Researcher: The target is a MarR family transcriptional regulator from Tissierellia bacterium: MKTSYGKVSDQNLRLWIEFSRLNLVITREIFRDFPQFDLSPSQFAVIEALYHKGDLSVGEVTRVILMTSGNLTVVVKNLEKCGLIEIRKGADRRKKILSITPRGREMVEQVFPLHLKRLDHLLNTYTDEEKSSLITLLRQGRKQMEQLPKENNQ

The starting design is an 83-residue minibinder: MSEYSIEEILAKLKEYVKERGGFIGKDQAKEFLDKMGIKDYDEEVVDQFVWQYAPSPDDLVIDYESAAQLVHLVLPLILAKQF

Modelled complex:
């Protein structure tokens, strides 16, 4: 390390950097097949959620998908235009309910196995025990960090 | 690195994106980073990010929220070169 900010801060910086590097490696690979289907990762996240969980409101999709995009409204409109989802008014008339179409189901069924194969290839470089430990640490860390008081964040 | 704080960069980014209709493409994202003095980033990281967060394959643009995430992704990777 060329520069040091103290033992504790150096370790925190190393952790943050390694998360960032790992994220880049994973995301570069797991979406590699999507262009041949004219599909963006954002579009896939929405139709995959609908495929596995059934009809969802826009708000429910926001809570379910792993990709947080400020343009979700645009993604949903593009999916409707492409015929991969349908939008209808829910019982409340103010809520929009998203449903996957037969074409959208077919798309998920073609893409998801390829996506999963790439994810397995990458993550099986860890043992089952290592994956279990990482899941536990990441989940605990996220819950604890989400509960930090604003006055004590620094 | 940049003469601006992260808060200043994000404020300038918000205005930059707003001035361009609320969305920017990969070349505009690189132009912004360059203007902020953020010059050692990997251009492929920017290209991949814009593609990944784009609303569709035919619409390779990102909004402010996504562009802010791009800034947060780029900075630690530059730090890694020095660290």
């Amino acid at each position: 390390m060329k520069t040091s900010y103290g033992k504790v801060s150096d370790q925190n910086l190393r952790l943050w950097i390694e998360f960032s590097r790992l994220n880049l490696v994973i995301t570069r690979e797991i979406f590699r097949d999507f262009p041949q289907f004219d599909l963006s990762p954002s579009q896939f996240a929405v139709i995959e959620a609908l495929y596995h969980k059934g009809d969802l409101s826009v708000g429910e999709v926001t809570r379910v998908i792993l990709m947080t995009s400020g343009n979700l409204t645009v993604v949903v409109k593009n999916l409707e235009k492409c015929g991969l989802i349908e939008i209808r008014k829910g019982a409340d008339r103010r809520k929009k309910i998203l449903s996957i179409t037969p074409r959208g189901r077919e798309m998920v069924e073609q893409v998801f196995p390829l996506h999963l194969k790439r994810l397995d290839h990458l993550l099986n470089t860890y043992t089952d025990e290592e994956k279990s430990s990482l899941i536990t640490l990441l989940r605990q860390g996220r819950k604890q960090m989400e509960q930090l008081p604003k006055e004590n964040n620094q | 690195m940049s003469e601006y704080s992260i808060e200043e960069i994000l404020a300038k980014l918000k205005e930059y994106v707003k001035e361009r209709g609320g969305f920017i493409g990969k070349d505009q994202a690189k132009e912004f980073l360059d203007k902020m003095g953020i010059k050692d980033y990997d251009e492929e990281v920017v290209d991949q990010f814009v593609w990944q967060y784009a609303p569709s394959p035919d619409d390779l643009v990102i909004d402010y929220e996504s562009a802010a995430q791009l800034v947060h992704l780029v900075l630690p990777l530059i730090l890694a070169k020095q660290f």

Where does it sit?

Modeller: Binder helix 3 lies against target L24, T27, R28, F31 and P41. The following loop runs past target D38 to S42 and G70 to N78, while helix 4 and the tail cover target D10 to S20. All structures and binding outcomes here are computational predictions, with no measurement behind them. Each trial changes the binder and is compared with the parent, the best design so far.

Researcher: The first trial combines E44K, P76G and F83L. E44 grazes target R28, P76 rests on W16 and S20, and F83 on D10, L13 and R14. What happens?

Modeller: The set is predicted to be neutral, so the parent stays. K44 has no steady partner and G76 only brushes target I17, but L83 keeps R14 and adds a backbone hydrogen bond to it. New hydrogen bonds from binder Q48 may offset the lost packing.

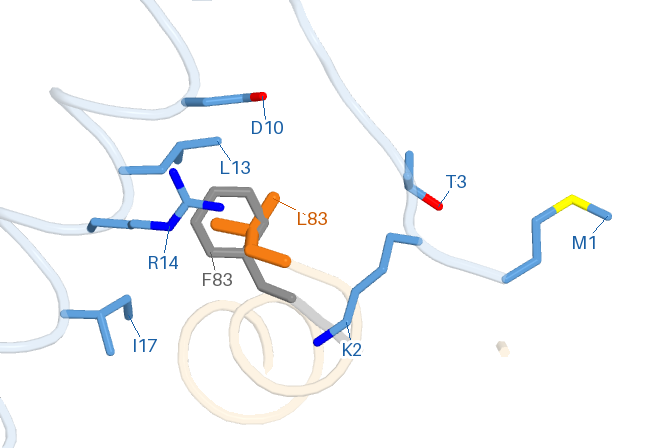
F83L near target D10, L13 and R14, with the old side chain gray, the new one orange and target residues blue. Throughout, dashed lines are the polar contacts of just the one model drawn; the discussion ignores those that don't recur across predictions.

Researcher: What about S66Y, Q69Y and F83N? S66 skims target S69 and G70, Q69 has no regular contact, and F83 covers D10, L13 and R14.

Modeller: They are predicted to weaken binding. Y66 meets target T68 and N71, and Y69 grazes W16, but N83 loses its hold. A small polar amide probably cannot replace the ring's packing.

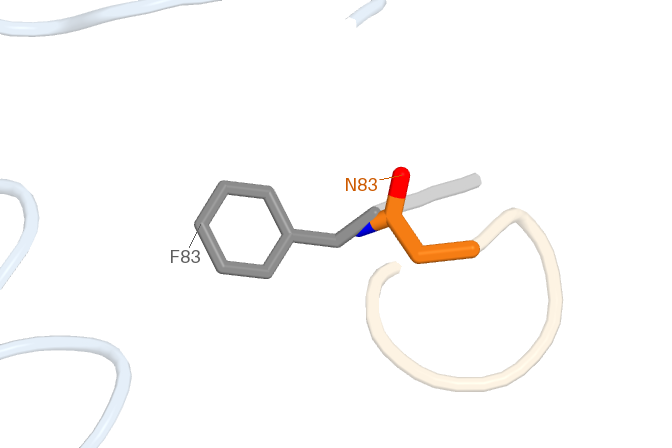
F83N, with the old binder laid onto the new pose and no target residue in drawing range.

Researcher: Next are E44D, S56N and E65N. E44 brushes target R28, S56 leans on N78, and E65 has no lasting partner.

Modeller: The modelled interaction gets weaker. D44 and N56 keep the same neighbours and N65 gains target T68, so the contacts don't explain the decline.

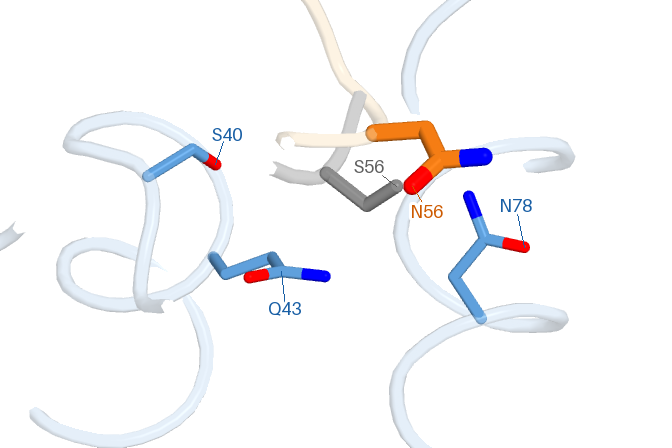
S56N beside target S40, Q43 and N78.

Researcher: And V45N, Q52K and Q82N? V45 touches target L24, and Q82 grazes K2 and T3. Q52 lies against T27, F31 and P41, with a backbone hydrogen bond to S42.

Modeller: This variant is predicted to bind more weakly. N82 makes a backbone bond with target T3, but K52 loses P41 and binder W51 loses F31. N45 still meets L24, and placing polar or charged groups against these greasy residues may be costly.

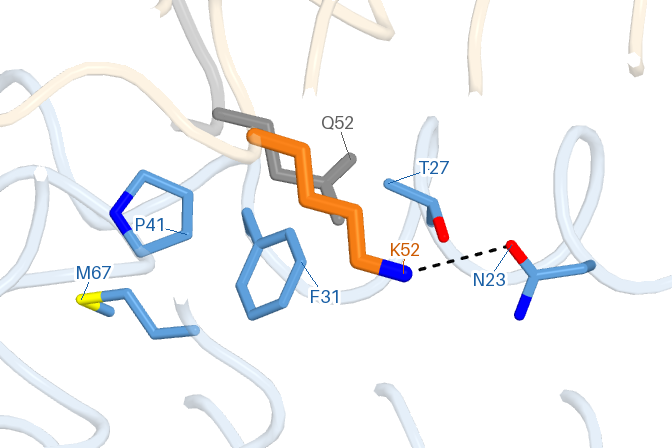
Q52K among target T27, F31, P41 and M67.

Researcher: Suppose Q52F replaces that same glutamine, together with A54L, where the alanine's backbone bonds to target S40.

Modeller: The pair is predicted to weaken binding greatly, and no reliable pose emerges. Larger side chains may crowd this close approach, though neither substitution can be singled out.

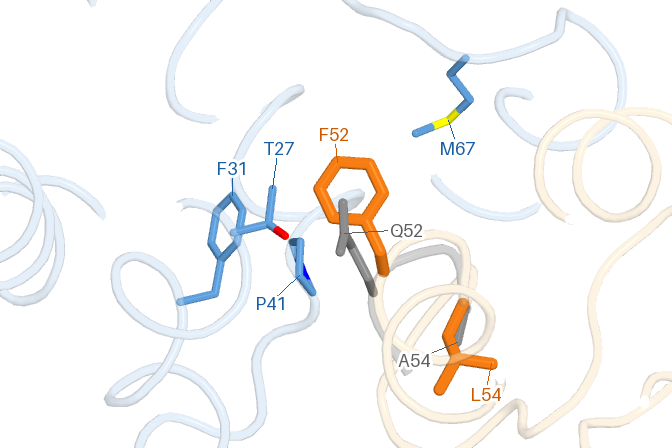
The Q52F and A54L substitutions, with target T27, F31, P41 and M67.

Researcher: How do E44L, P76Y and F83R fare? The originals touch target R28 lightly, W16 and S20, and D10, L13 and R14, respectively.

Modeller: They are predicted to be deleterious. L44 finds no stable contact, and Y76 lies on target L13 and W16. R83 trades the ring's packing for a positive charge near target R14, which probably repels it.

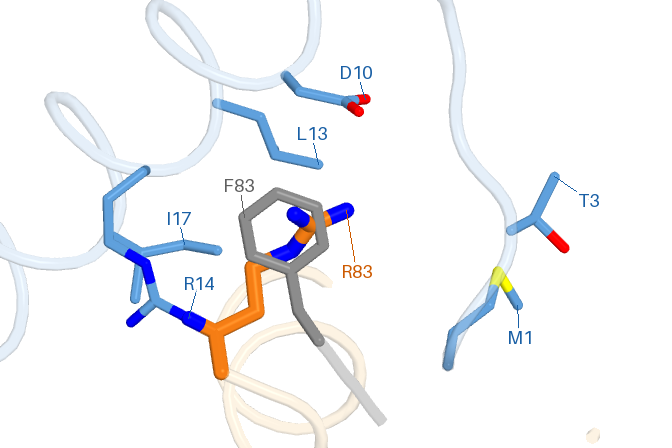
F83R near target D10, L13, R14 and I17.

Researcher: Now Q48H, S66L and Q82N. Q48 rests on target R28, S66 skims S69 and G70, and Q82 brushes K2 and T3.

Modeller: These are predicted to strengthen binding, and all carry into a new parent. H48 keeps target R28 and both touches and hydrogen-bonds to T27. L66 settles against N71, while N82 only grazes K2. Binder Y53 and D63 gain backbone bonds to target S42 and N71, so a better-seated loop may contribute.

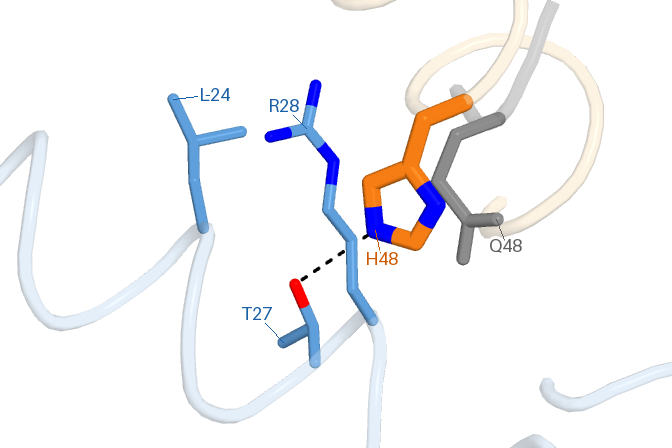
Q48H beside target L24, T27 and R28.

Researcher: What follows from P57V and P76V? P57 lies along target D38, L39 and S40, and P76 now touches W16.

Modeller: The modelled interaction gets stronger, making this the parent. V57 gives up target S40, but V76 reaches I17 as well as W16. Binder L77 meets target L24 as binder V45 leaves it, and binder E44 forms a salt bridge with R28. Valine plausibly suits that hydrophobic patch and, unlike proline, supplies a backbone NH to the helix.

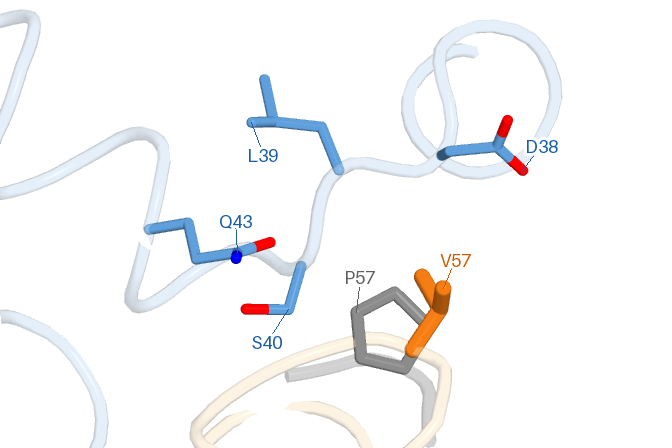
P57V alongside target D38, L39, S40 and Q43.

Researcher: Take I62S, V76I and L77E. I62 grazes target N71, V76 covers W16 and I17, and L77 sits on L24.

Modeller: The design is predicted to bind much more weakly. S62 still grazes target N71, I76 loses I17, and E77 swaps L24 for a salt bridge with R21. Binder F23 also leaves target G70 and N71, and the E44 bridge breaks. An exposed ion pair may be poor compensation for hydrophobic packing.

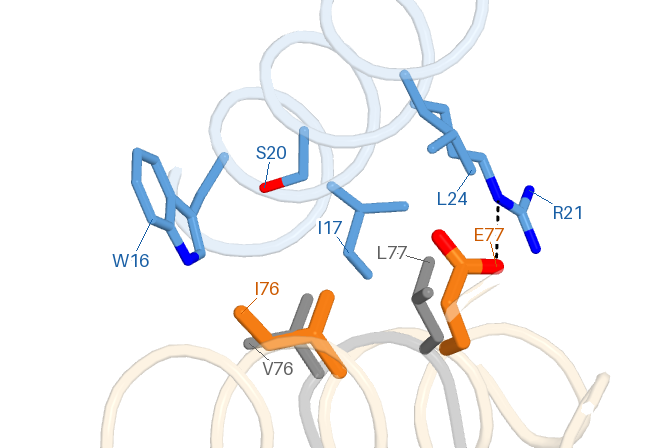
V76I and L77E facing target W16, I17, S20, R21 and L24.

Researcher: And V45A, V61E and I62V? V45 now only brushes target L24 and R28, V61 has a backbone bond to N71, and I62 skims N71.

Modeller: They are predicted to weaken binding. A45 keeps its faint contacts, but E61 and V62 come away from the target, as does binder F23 from G70 and N71. Loosening around N71 seems to outweigh new polar contacts elsewhere.

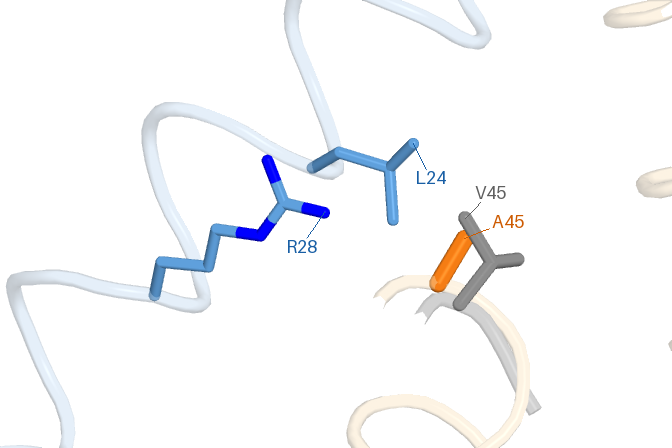
V45A near target L24 and R28.

Researcher: Consider E44R, A80V and N82K. E44 pairs with target R28, A80 sits against I17, and N82 grazes M1, K2 and T3.

Modeller: The modelled interaction gets far weaker. R44 forfeits the salt bridge, V80 touches target I17 and R21, and K82 makes a backbone bond with T3. Charge reversal may hurt, but E44K was tolerated in a parent without that bridge, and extra bulk at 80 is also a suspect.

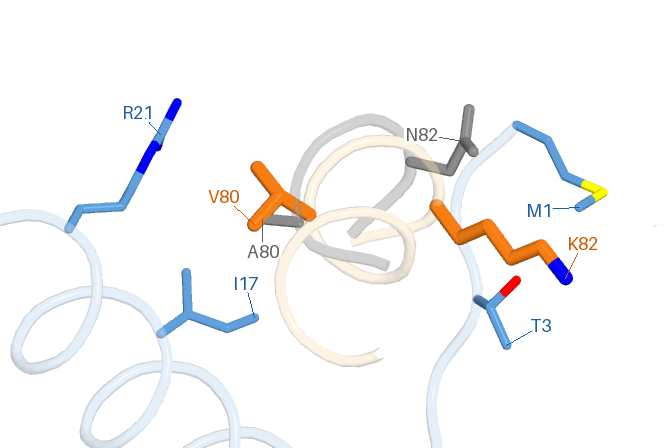
N82K and A80V with target M1, T3, I17 and R21.

Researcher: What about P55Y, Q69Y and A80M? P55 nestles against target V74 and V75, Q69 has no steady partner, and A80 meets I17.

Modeller: The combination is predicted to be strongly deleterious, with no trustworthy pose to inspect. Tyrosine might disrupt the loop that proline shapes, or methionine might overfill the space beside target I17.

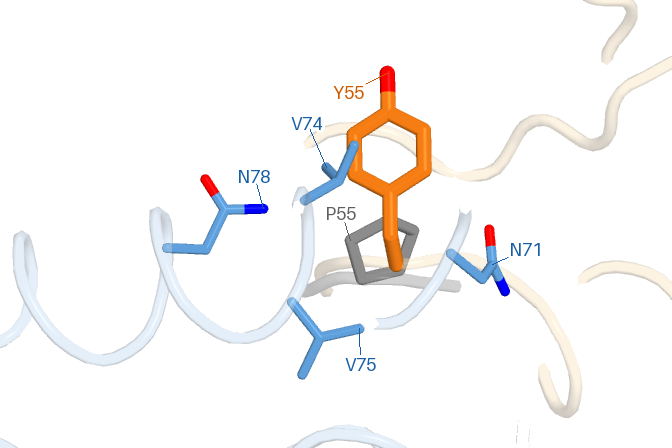
P55Y with target N71, V74, V75 and N78.

Researcher: Next come H48N, V57P and V76L. H48 bonds to target T27 and lies on T27 and R28. V57 touches D38 and L39, and V76 touches W16 and I17.

Modeller: This design is predicted to bind more tightly and becomes the parent. The restored P57 regains target S40, binder P55 adds a backbone bond to Q43, and L76 keeps W16 and I17. Loop rigidity and leucine's helix preference may help. The contacts explain it only partly, since N48 merely grazes target R28, the E44 bridge disappears, and binder D58 nears the like-charged target D38.

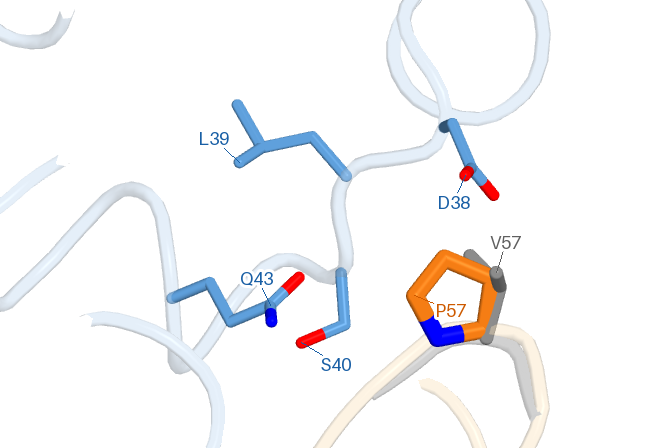
V57P next to target D38, L39, S40 and Q43.

Researcher: How about W51Y and L76V? W51 lies against target P35, S40 and P41, and L76 against W16 and I17.

Modeller: The pair is predicted to weaken binding. V76 keeps the same partners, while Y51 touches target F31, P35 and P41 and bonds to the L39 backbone. However, binder Q52 loses target T27 and binder Y53 loses its bond to S42. The smaller ring may seat helix 3 differently, though valine could share the cost.

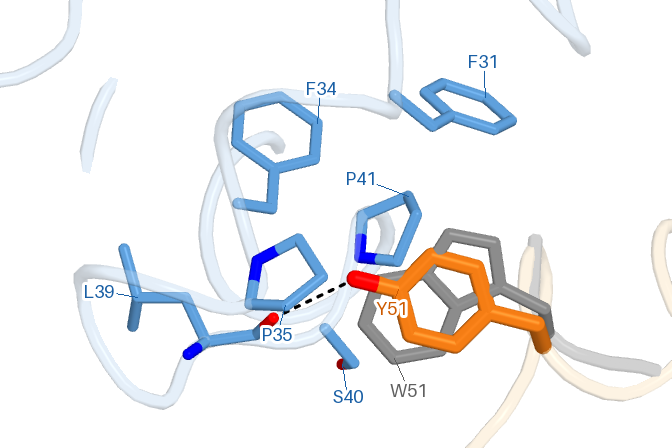
W51Y among target F31, P35, L39, S40 and P41.

Researcher: Then D63Y, E65D and A80F? D63 bonds to target T68 and, through backbone, to N71. E65 touches T68, and A80 touches I17.

Modeller: The modelled interaction becomes much weaker. Y63 lies on target N71 and V74 without those bonds, and D65 loses contact. F80 reaches L13 and I17 and makes a backbone bond to R21, yet binder F23 slips off G70 and V74. The larger rings may displace the binder.

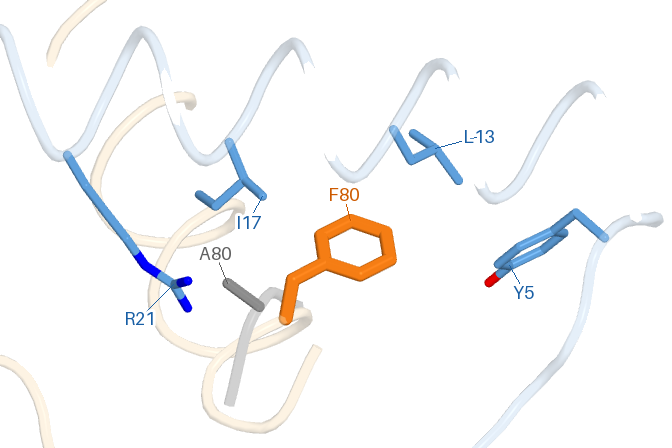
A80F near target Y5, L13, I17 and R21.

Researcher: What of F23R, E44S and Q52E? F23 covers target G70, N71 and V74, and E44 brushes R28. Q52 rests on T27 and F31, with its backbone bond to S42.

Modeller: They are predicted to be highly deleterious. S44 bonds to target R28, but R23 only skims G70 and V74. E52 keeps backbone bonding to S42 while losing T27 and F31. Charged groups probably suit these largely nonpolar surfaces poorly.

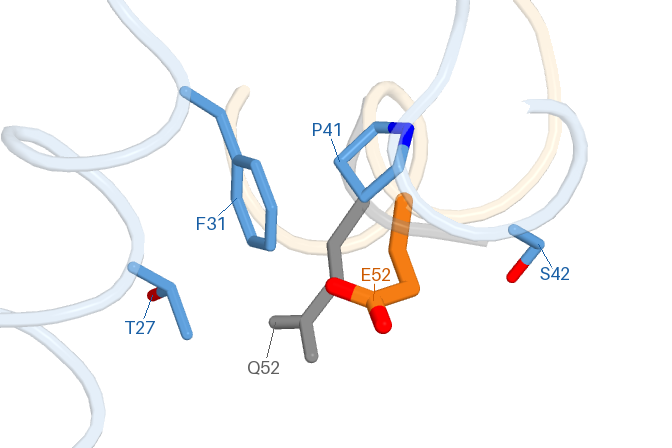
Q52E beside target T27, F31, P41 and S42.

Researcher: And Y53L, A54G and L79E? Y53 makes backbone bonds to target S42 and N71, A54 makes one to S40, and L79 grazes Y5.

Modeller: This variant is predicted to bind far more weakly. E79 bonds to target Y5, but L53 loses its bonds and G54 switches to S42. Binder P55 also loses its bond to target Q43. Side chains can position a backbone, so the loop has probably shifted.

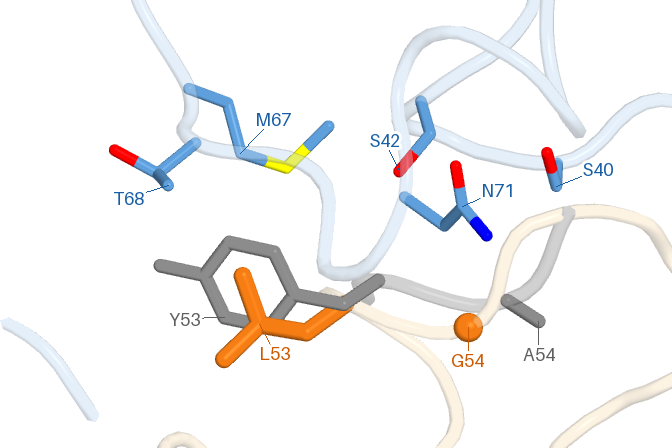
Y53L and A54G with target S40, S42, M67, T68 and N71.

Researcher: Which design is best overall?

Modeller: The parent produced by H48N, V57P and V76L, which is predicted to bind far more tightly than the start, with a confidently modelled interface. Its net substitutions are Q48N, S66L, P76L and Q82N.

Its sequence is: MSEYSIEEILAKLKEYVKERGGFIGKDQAKEFLDKMGIKDYDEEVVDNFVWQYAPSPDDLVIDYELAAQLVHLVLLLILAKNF

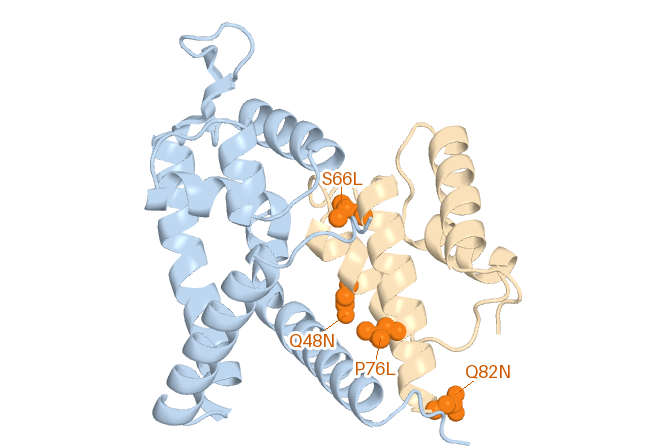
The whole final complex, with the target pale blue, the binder pale orange and side chains that differ from the start as orange spheres.

Researcher: What does this target want from a binder?

Modeller: The substitutions came in groups, so individual preferences are inferences. The predictions favor keeping binder W51 through P57, with tryptophan against target P35 and P41, neutral Q52 on T27 and F31, and Y53, A54 and P55 presenting backbone to S40, S42, Q43 and N71. Around target T68 to V74, they favor aromatic F23, hydrogen-bonding D63 and leucine at 66.

On helix 4 and the tail, they favor leucine at 76 against target W16 and I17, leucine at 77 against L24, a small residue at 80 and a hydrophobic one at 83. They disfavor charges at binder positions 23, 52, 77 and 83, bulk at 54, 55 and 80, and trading packing or loop hydrogen bonds for peripheral polar contacts.